Tuning an antibody against the DjlA N-terminal domain protein

The target is a bacterial co-chaperone DjlA N-terminal domain-containing protein, of which the sequence here may be a single domain. Its binding site is mostly helical, with adjoining loops and a mix of hydrophobic, polar and charged side chains. The binder is an antibody Fv.

Target sequence: MIKNLFKKQKKESQNNKNILIIALLVHAAKIDENYTEIEKDIIKKVIMQLNQINLDESEKLLKLAEKKEEESNQIVEFTREIKKYSMEFRLKIIEIIWKIVYSDDTSDIYESNLIRRICGLLYIPDKYNGIIRTKVKNIEKKI

Starting design: VH: QVQLVQSGAEVRKPGASVKVSCKASGDTFSDSIISWVRQAPGQGLEWMGSIAVEFGSTAYAQKFQGRVTITADESTSTAYMELSSLRSEDTAIYYCARSYLFWPPLDSWGKGTLVTVSS VL: DIQMTQSPSTLSASIGDRVTITCRASEGISNDLAWYQQKPGKAPKLLIYKASRLASGAPSRFSGSGSGTDFTLTISSLQPDDFATYYCQQYFNLPQTFGGGTKLEIK

Here is the predicted structure of the unmutated complex.
Amino acid sequence: MIKNLFKKQKKESQNNKNILIIALLVHAAKIDENYTEIEKDIIKKVIMQLNQINLDESEKLLKLAEKKEEESNQIVEFTREIKKYSMEFRLKIIEIIWKIVYSDDTSDIYESNLIRRICGLLYIPDKYNGIIRTKVKNIEKKI
Amino acid sequence: QVQLVQSGAEVRKPGASVKVSCKASGDTFSDSIISWVRQAPGQGLEWMGSIAVEFGSTAYAQKFQGRVTITADESTSTAYMELSSLRSEDTAIYYCARSYLFWPPLDSWGKGTLVTVSS
Amino acid sequence: DIQMTQSPSTLSASIGDRVTITCRASEGISNDLAWYQQKPGKAPKLLIYKASRLASGAPSRFSGSGSGTDFTLTISSLQPDDFATYYCQQYFNLPQTFGGGTKLEIK
Repeated sequence: MIKNLFKKQKKESQNNKNILIIALLVHAAKIDENYTEIEKDIIKKVIMQLNQINLDESEKLLKLAEKKEEESNQIVEFTREIKKYSMEFRLKIIEIIWKIVYSDDTSDIYESNLIRRICGLLYIPDKYNGIIRTKVKNIEKKI
Repeated sequence: QVQLVQSGAEVRKPGASVKVSCKASGDTFSDSIISWVRQAPGQGLEWMGSIAVEFGSTAYAQKFQGRVTITADESTSTAYMELSSLRSEDTAIYYCARSYLFWPPLDSWGKGTLVTVSS
Repeated sequence: DIQMTQSPSTLSASIGDRVTITCRASEGISNDLAWYQQKPGKAPKLLIYKASRLASGAPSRFSGSGSGTDFTLTISSLQPDDFATYYCQQYFNLPQTFGGGTKLEIK
């Protein structure tokens, strides 16, 4: 499902979708007024890997997404856009965050709190978050 | 565990193009970044570019920008690298290699495809 | 682009020796560094990632250390199977870049 969604929207829609994903992450990071440098670094790595761009370009996209999040009628707009996406797509976003957390040796409780906030915004039950965490943890055993 | 099977050796004349395939099996292809790394005879490893398969986004080393195109077909679990305007200096073994998205080390490598460019 | 400088380019050693290979980045890369082993006619094989984590299937005599700009691959007791070329690679930023390699030869 997620892969088909991205294929259908290659050009202009791809840029809008990338910005939406990033804006959701920024919104989740700000939800408790605890938008930290650690959380910005996580989001920049998401941007870099999703878009295959360098860190300087990732910083520029982060700033655009921060502006988009600030300009939106935040909860209503994100909720409306989230309803357009399958559960599979929303679970993929959680998987992305877990991959970065484990790849950077930054699995402290603070970063786990970001993931729980994102799960709340994406209407993802704790059961599925736990399943994805285990899936991602097992990737390291393969490497 | 993923296995990467590359297409066979190619011989080309200068100015031609070559397209090398890299078929993945075992793991999910969509969760992968496929990178292309070449090695000229007696030389080191040179990163050419990559594709984040699920998102279709690509990066290219500046040296190859404009000559290389990296694509992926999720329905066949196959990545492709096409190099155009070939020169004798492009004679090399071309490897595909895989990392998981957000787990950058290249944990699986194809056996390589020799591309020979000669008149 | 981040340049990776390996030294030495060639190293001669005897079975049982402790061997050290170094890799230096032109700017800080945190610990986003991998080491690969390549034998003649074969593809590279991942040995170390995140500067110090041993890859699955890699012998425990291999270890990595370093952070920032200076990194080291160590083989504690050289075995016949270890004569190969070793490459470091940064994956901190794009484009990813490799060191020039270190060929480890039997003395």

Antibody residues carry H: or L: for the heavy or light chain and are numbered sequentially along each chain, while target residues have no prefix. Every structure and outcome here comes from computation, and no affinity is measured.

The first candidate combines I to V at position H:33, in CDR-H1, with L to M at position H:101, in CDR-H3. The isoleucine grazes Q49 and Q52, and the leucine rests against Q49. Computed binding holds level. Valine makes the same faint contacts, while methionine trades Q49 for L50, apparently an even exchange. Only candidates that score higher are carried forward, so the starting design stays.

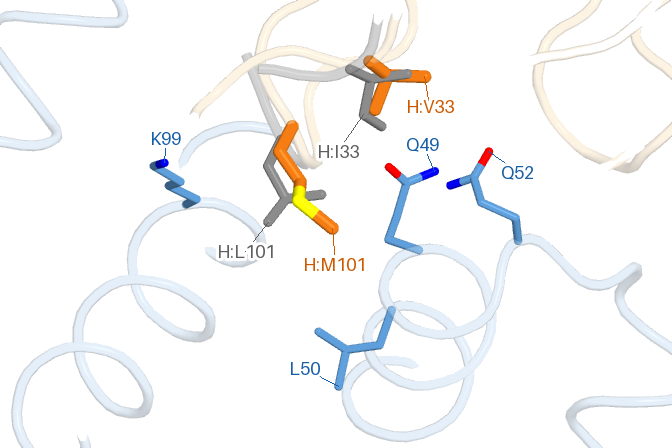
L to M at H:101 and I to V at H:33, with old side chains gray, new ones orange and target residues Q49, L50, Q52 and K99 blue. These views use one predicted model apiece and draw its polar contacts as dashes; the text follows the consensus of the predictions, so the two can differ.

Next comes S to T at position H:57, in CDR-H2, where serine hydrogen-bonds to the L50 backbone and lies against N51 and Q52. The candidate scores alongside the start. Threonine retains the hydroxyl and these contacts, and its extra packing against L50 seems to add little.

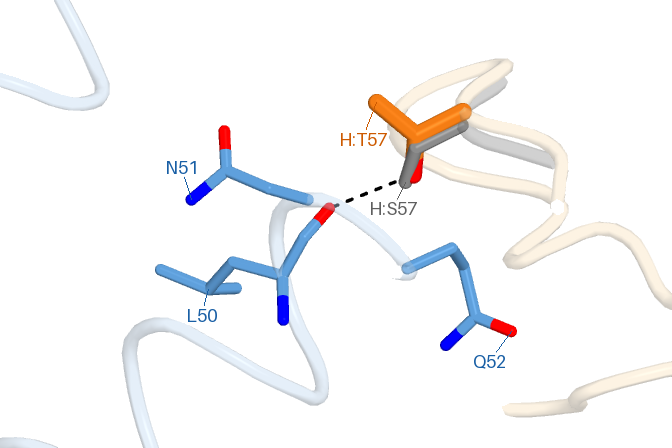
S to T at H:57, beside L50, N51 and Q52.

Another candidate pairs S to L at position H:50, in CDR-H2, with W to V at position H:103, in CDR-H3. The serine hydrogen-bonds to Q52, and the tryptophan spans K99, Y102, S103, I139, E140 and I143. The modelled interaction is about as strong as before. Leucine leans on Q52, valine finds no lasting partner, and a shifted pose brings H:E54 and H:F55 against Y85, perhaps making up for the lost ring.

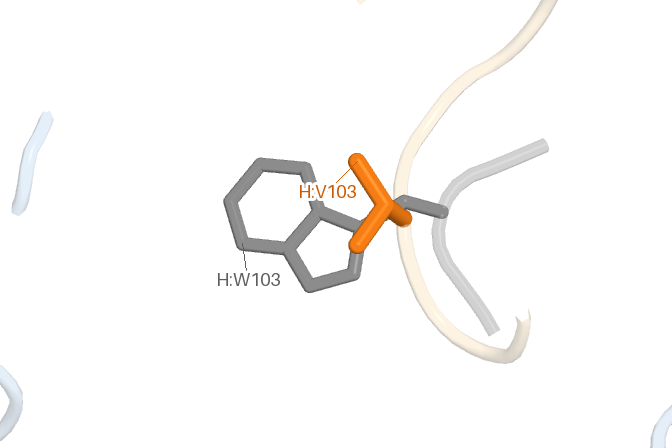
W to V at H:103, with the old binder laid onto the new pose.

D to G at position H:27, in CDR-H1, comes with S to R at position H:50. The aspartate has no stable contact, and the serine bonds to Q52. Computed binding goes down sharply, and the antibody cannot be placed reliably. Since leucine is tolerated at H:50, arginine's length and charge may be the trouble, though glycine could also loosen CDR-H1.

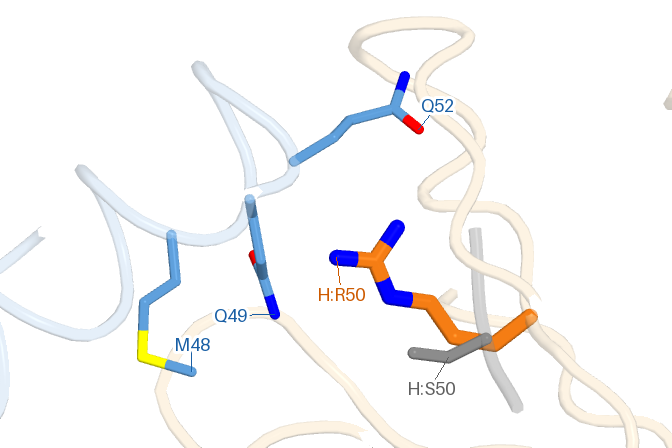
S to R at H:50, near M48, Q49 and Q52.

Still on the starting design, F to K at position H:102 joins W to Y at position H:103. The phenylalanine sits among V46, Q49, L50, I96, K99 and I100, next to the tryptophan's broad patch. Predicted binding is essentially unchanged. In a shifted pose, lysine hydrogen-bonds to the backbone of V101 and Y102, and tyrosine to E140. These polar contacts may offset the lost hydrophobic packing.

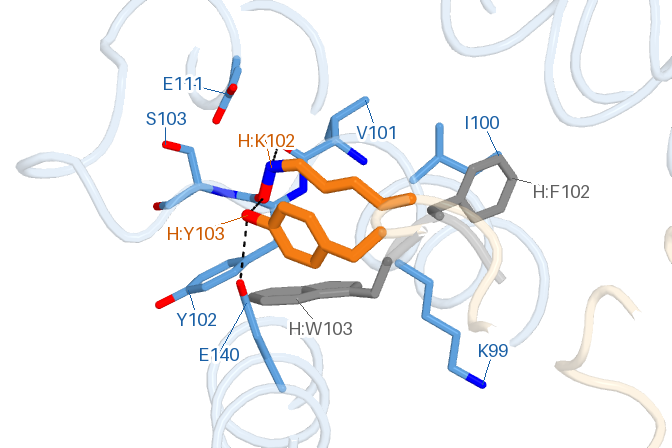
F to K at H:102 and W to Y at H:103, with I100, V101, Y102 and E140.

The next mutations are E to M at position H:54, in CDR-H2, and P to N at position H:104, in CDR-H3. The glutamate forms a salt bridge with K92, and the proline brushes Q49. This candidate is predicted to bind more tightly and becomes the best design so far. Methionine settles against F89, while asparagine still only brushes Q49. The pose moves, bringing H:I33 onto Q49 and H:L101 onto L50. A flexible nonpolar side chain plausibly suits the F89 ring, but removing proline may also reshape CDR-H3, so neither mutation earns sole credit.

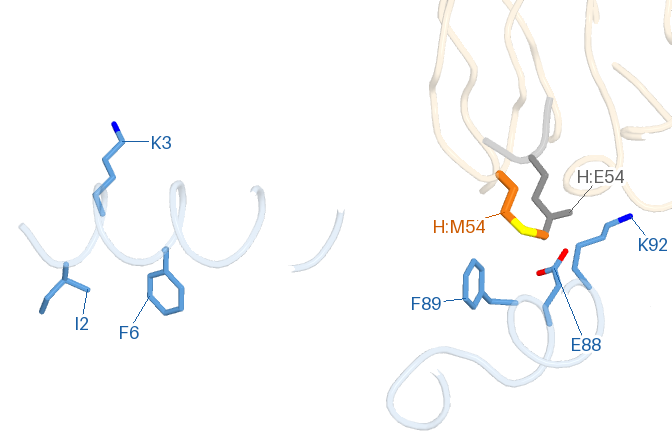
E to M at H:54, near F6, E88, F89 and K92.

On this new background, S to T at position H:57 returns with D to N at position H:107, in CDR-H3. The serine still contacts L50, N51 and Q52, while the aspartate has no steady partner. The candidate scores level and is set aside. Threonine reproduces serine's contacts and asparagine just reaches I143, so there seems little to gain.

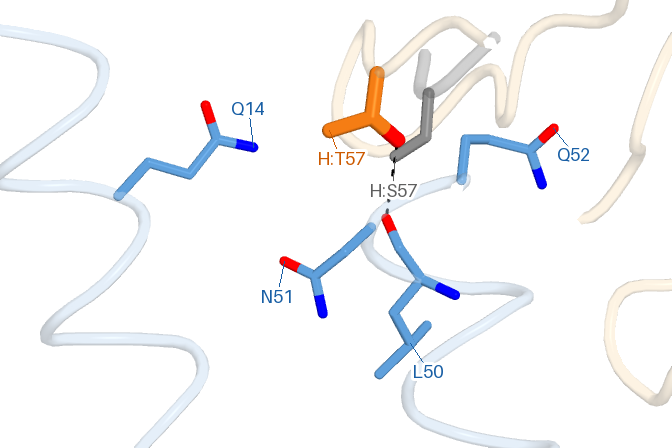
S to T at H:57, with Q14, L50, N51 and Q52.

S to V at position H:30, in CDR-H1, accompanies Y to F at position L:49, in the framework. Neither old residue engages the target in the current pose. Computed binding stays about where it is. H:F102 regains Q49, but both new side chains remain out of contact, which probably explains the tie.

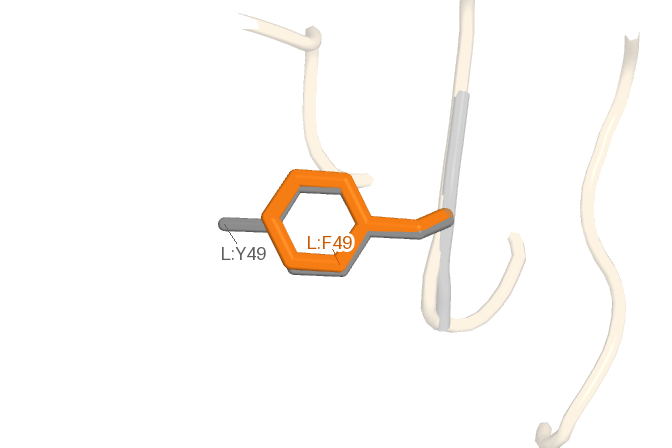
Y to F at L:49, with the old binder laid onto the new pose.

S to Y at position L:56 replaces a CDR-L2 serine that now lacks a stable contact. The modelled interaction gets neither stronger nor weaker. Tyrosine finds no partner either, suggesting that bulk here goes unused.

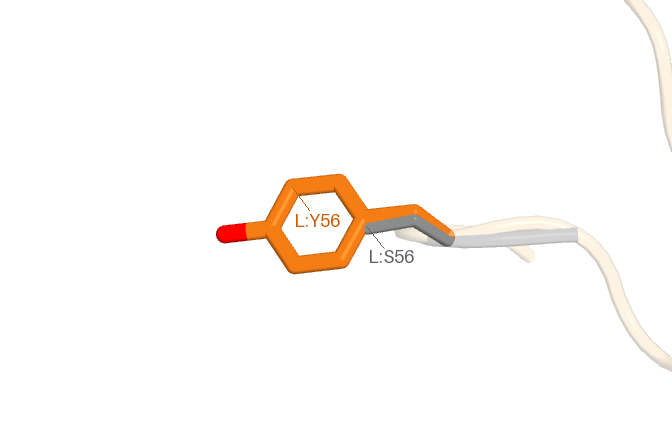
S to Y at L:56, with the old binder superimposed on the new pose.

The following candidate makes W to F at position H:103 and Y to R at position L:49. At this stage the tryptophan only skims Q49 and K99, and the tyrosine has no lasting contact. Computed binding goes up, and both mutations are kept. With the pose shifted, phenylalanine fits against K45, V46, S103 and D105, and its backbone hydrogen-bonds to Q49. Arginine forms a salt bridge with D104, as H:D31 does with K99. The smaller ring may seat more easily and the charge pairs may help, but their effects cannot be separated.

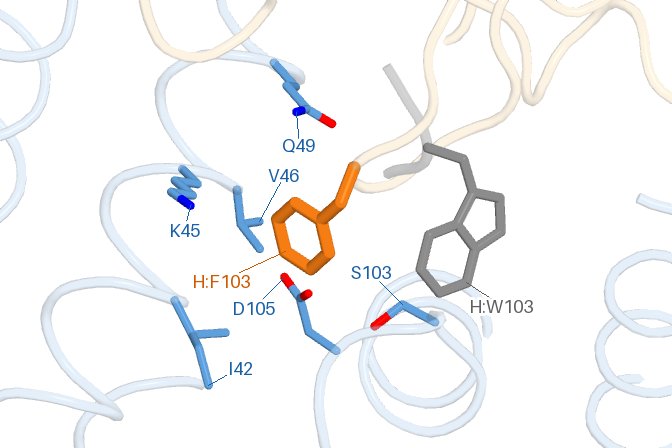
W to F at H:103, near K45, V46, Q49, S103 and D105, with the old binder laid onto the new pose.

S to Q at position H:57 is then paired with L to D at position L:94, in CDR-L3. The serine bonds to the L50 backbone, and the leucine lies along M48, Q52, I53 and N54. The candidate scores far below the best design so far. Glutamine still touches N51 and Q52 but loses the hydrogen bond, aspartate hardly reaches the leucine's partners, and the shifted pose breaks the bridge from H:D31 to K99. Both mutations probably loosen the hold on the same target loop, one by removing a well-placed hydroxyl and the other by putting charge where nonpolar packing is useful.

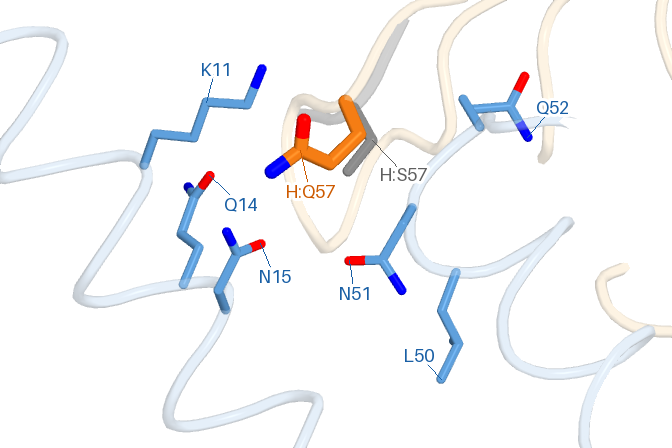
S to Q at H:57, near L50, N51 and Q52, with the old binder laid onto the new pose.

Next, S to T at position H:57 comes with F to Y at position L:92, in CDR-L3. The serine contacts L50, N51 and Q52, and the phenylalanine rests on K45 and L55. Predicted binding is much the same, so neither is kept. H:F103 loses touch with D105, but both replacements preserve their own contacts, as might be expected of such similar side chains.

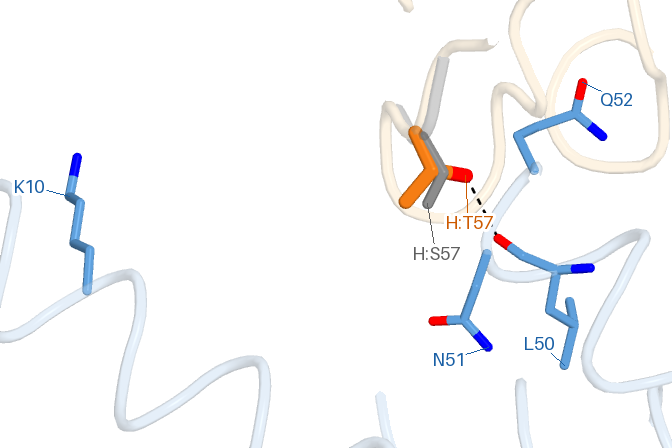
S to T at H:57, with K10, L50, N51 and Q52.

F to Y at position H:55, in CDR-H2, is combined with F to D at position H:103. The first ring touches Q14, I21 and L50, and the second K45, V46, S103 and D105. The modelled interaction gets weaker, and the candidate is dropped. Tyrosine keeps L50 and hydrogen-bonds to N18, but aspartate merely grazes Q49, and the pose shifts, parting H:D31 from K99. Lost packing at H:103 is a plausible cause. However, valine is tolerated there in an earlier background, and the tyrosine may share the blame.

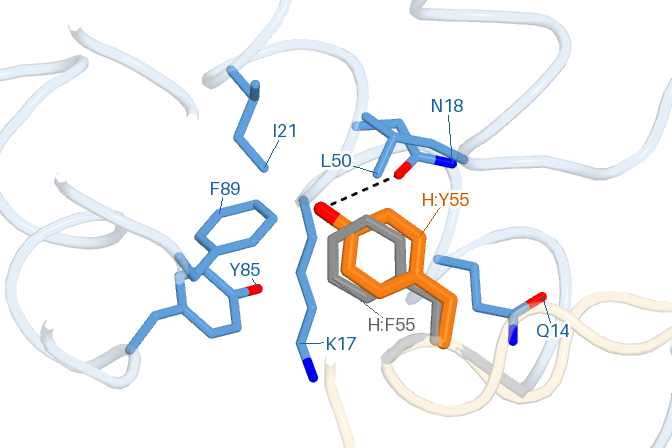
F to Y at H:55, near Q14, N18, I21 and L50, with the old binder laid onto the new pose.

Y to E at position H:100 changes a CDR-H3 tyrosine that now hydrogen-bonds to K99 and lies against I139, E140 and I143. The candidate scores above the best design so far and takes its place. The pose shifts and glutamate forms a salt bridge with K92, while H:D31 switches from K99 to K92 and H:M54 gains Y85. Pairing with this lysine, together with the new packing, seems to outweigh having both acids near E88.

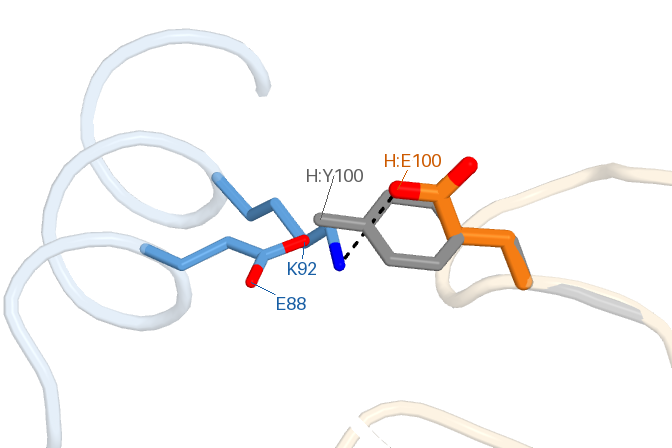
Y to E at H:100, beside E88 and K92, with the old binder laid onto the new pose.

In CDR-L3, F to Y at position L:92 joins N to D at position L:93. The phenylalanine touches K45 and L55, and the asparagine rests on L55 and hydrogen-bonds to its backbone. Computed binding holds steady, and the mutations are left behind. All these contacts persist, probably because both side chains keep nearly the same shape.

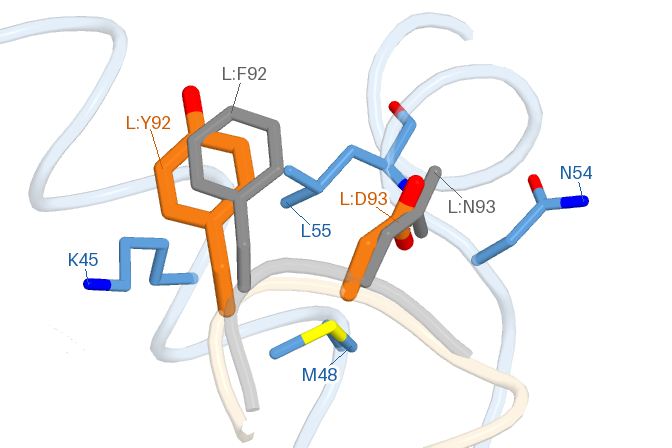
F to Y at L:92 and N to D at L:93, with K45, M48, N54 and L55.

The best design overall carries H:M54, H:E100, H:F103, H:N104 and L:R49. It is predicted to bind far more tightly than the start, with a confidently modelled interface.

Final design: VH: QVQLVQSGAEVRKPGASVKVSCKASGDTFSDSIISWVRQAPGQGLEWMGSIAVMFGSTAYAQKFQGRVTITADESTSTAYMELSSLRSEDTAIYYCARSELFFNPLDSWGKGTLVTVSS VL: DIQMTQSPSTLSASIGDRVTITCRASEGISNDLAWYQQKPGKAPKLLIRKASRLASGAPSRFSGSGSGTDFTLTISSLQPDDFATYYCQQYFNLPQTFGGGTKLEIK

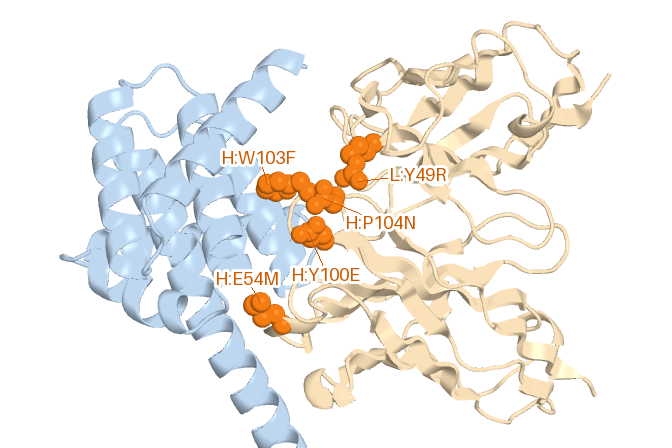
The whole final complex, with the target pale blue, the binder pale orange and side chains that differ from the start as orange spheres.

The predictions favor a binder that holds the stretch from M48 to L55. That means a small hydroxyl side chain, serine or threonine, at H:57, a nonpolar one such as leucine at L:94, an aromatic ring at L:92, and asparagine or aspartate at L:93. Beside it they favor hydrophobic packing, with H:F55 and H:L101 on L50, H:F102 among V46, L50, F89, I93 and I96, H:F103 against K45 and V46, and H:M54 on Y85 and F89. Glutamate at H:100, facing K92 alongside H:D31, is the only gain traced to a single mutation. H:N104 and L:R49 have no firm contacts in the final model, so their value is uncertain.

The predictions argue against arginine at H:50, glutamine at H:57, and aspartate at L:94 or H:103, although each appears only alongside another mutation. Because the pose moves as mutations accumulate, a side chain is best judged by its current neighbors.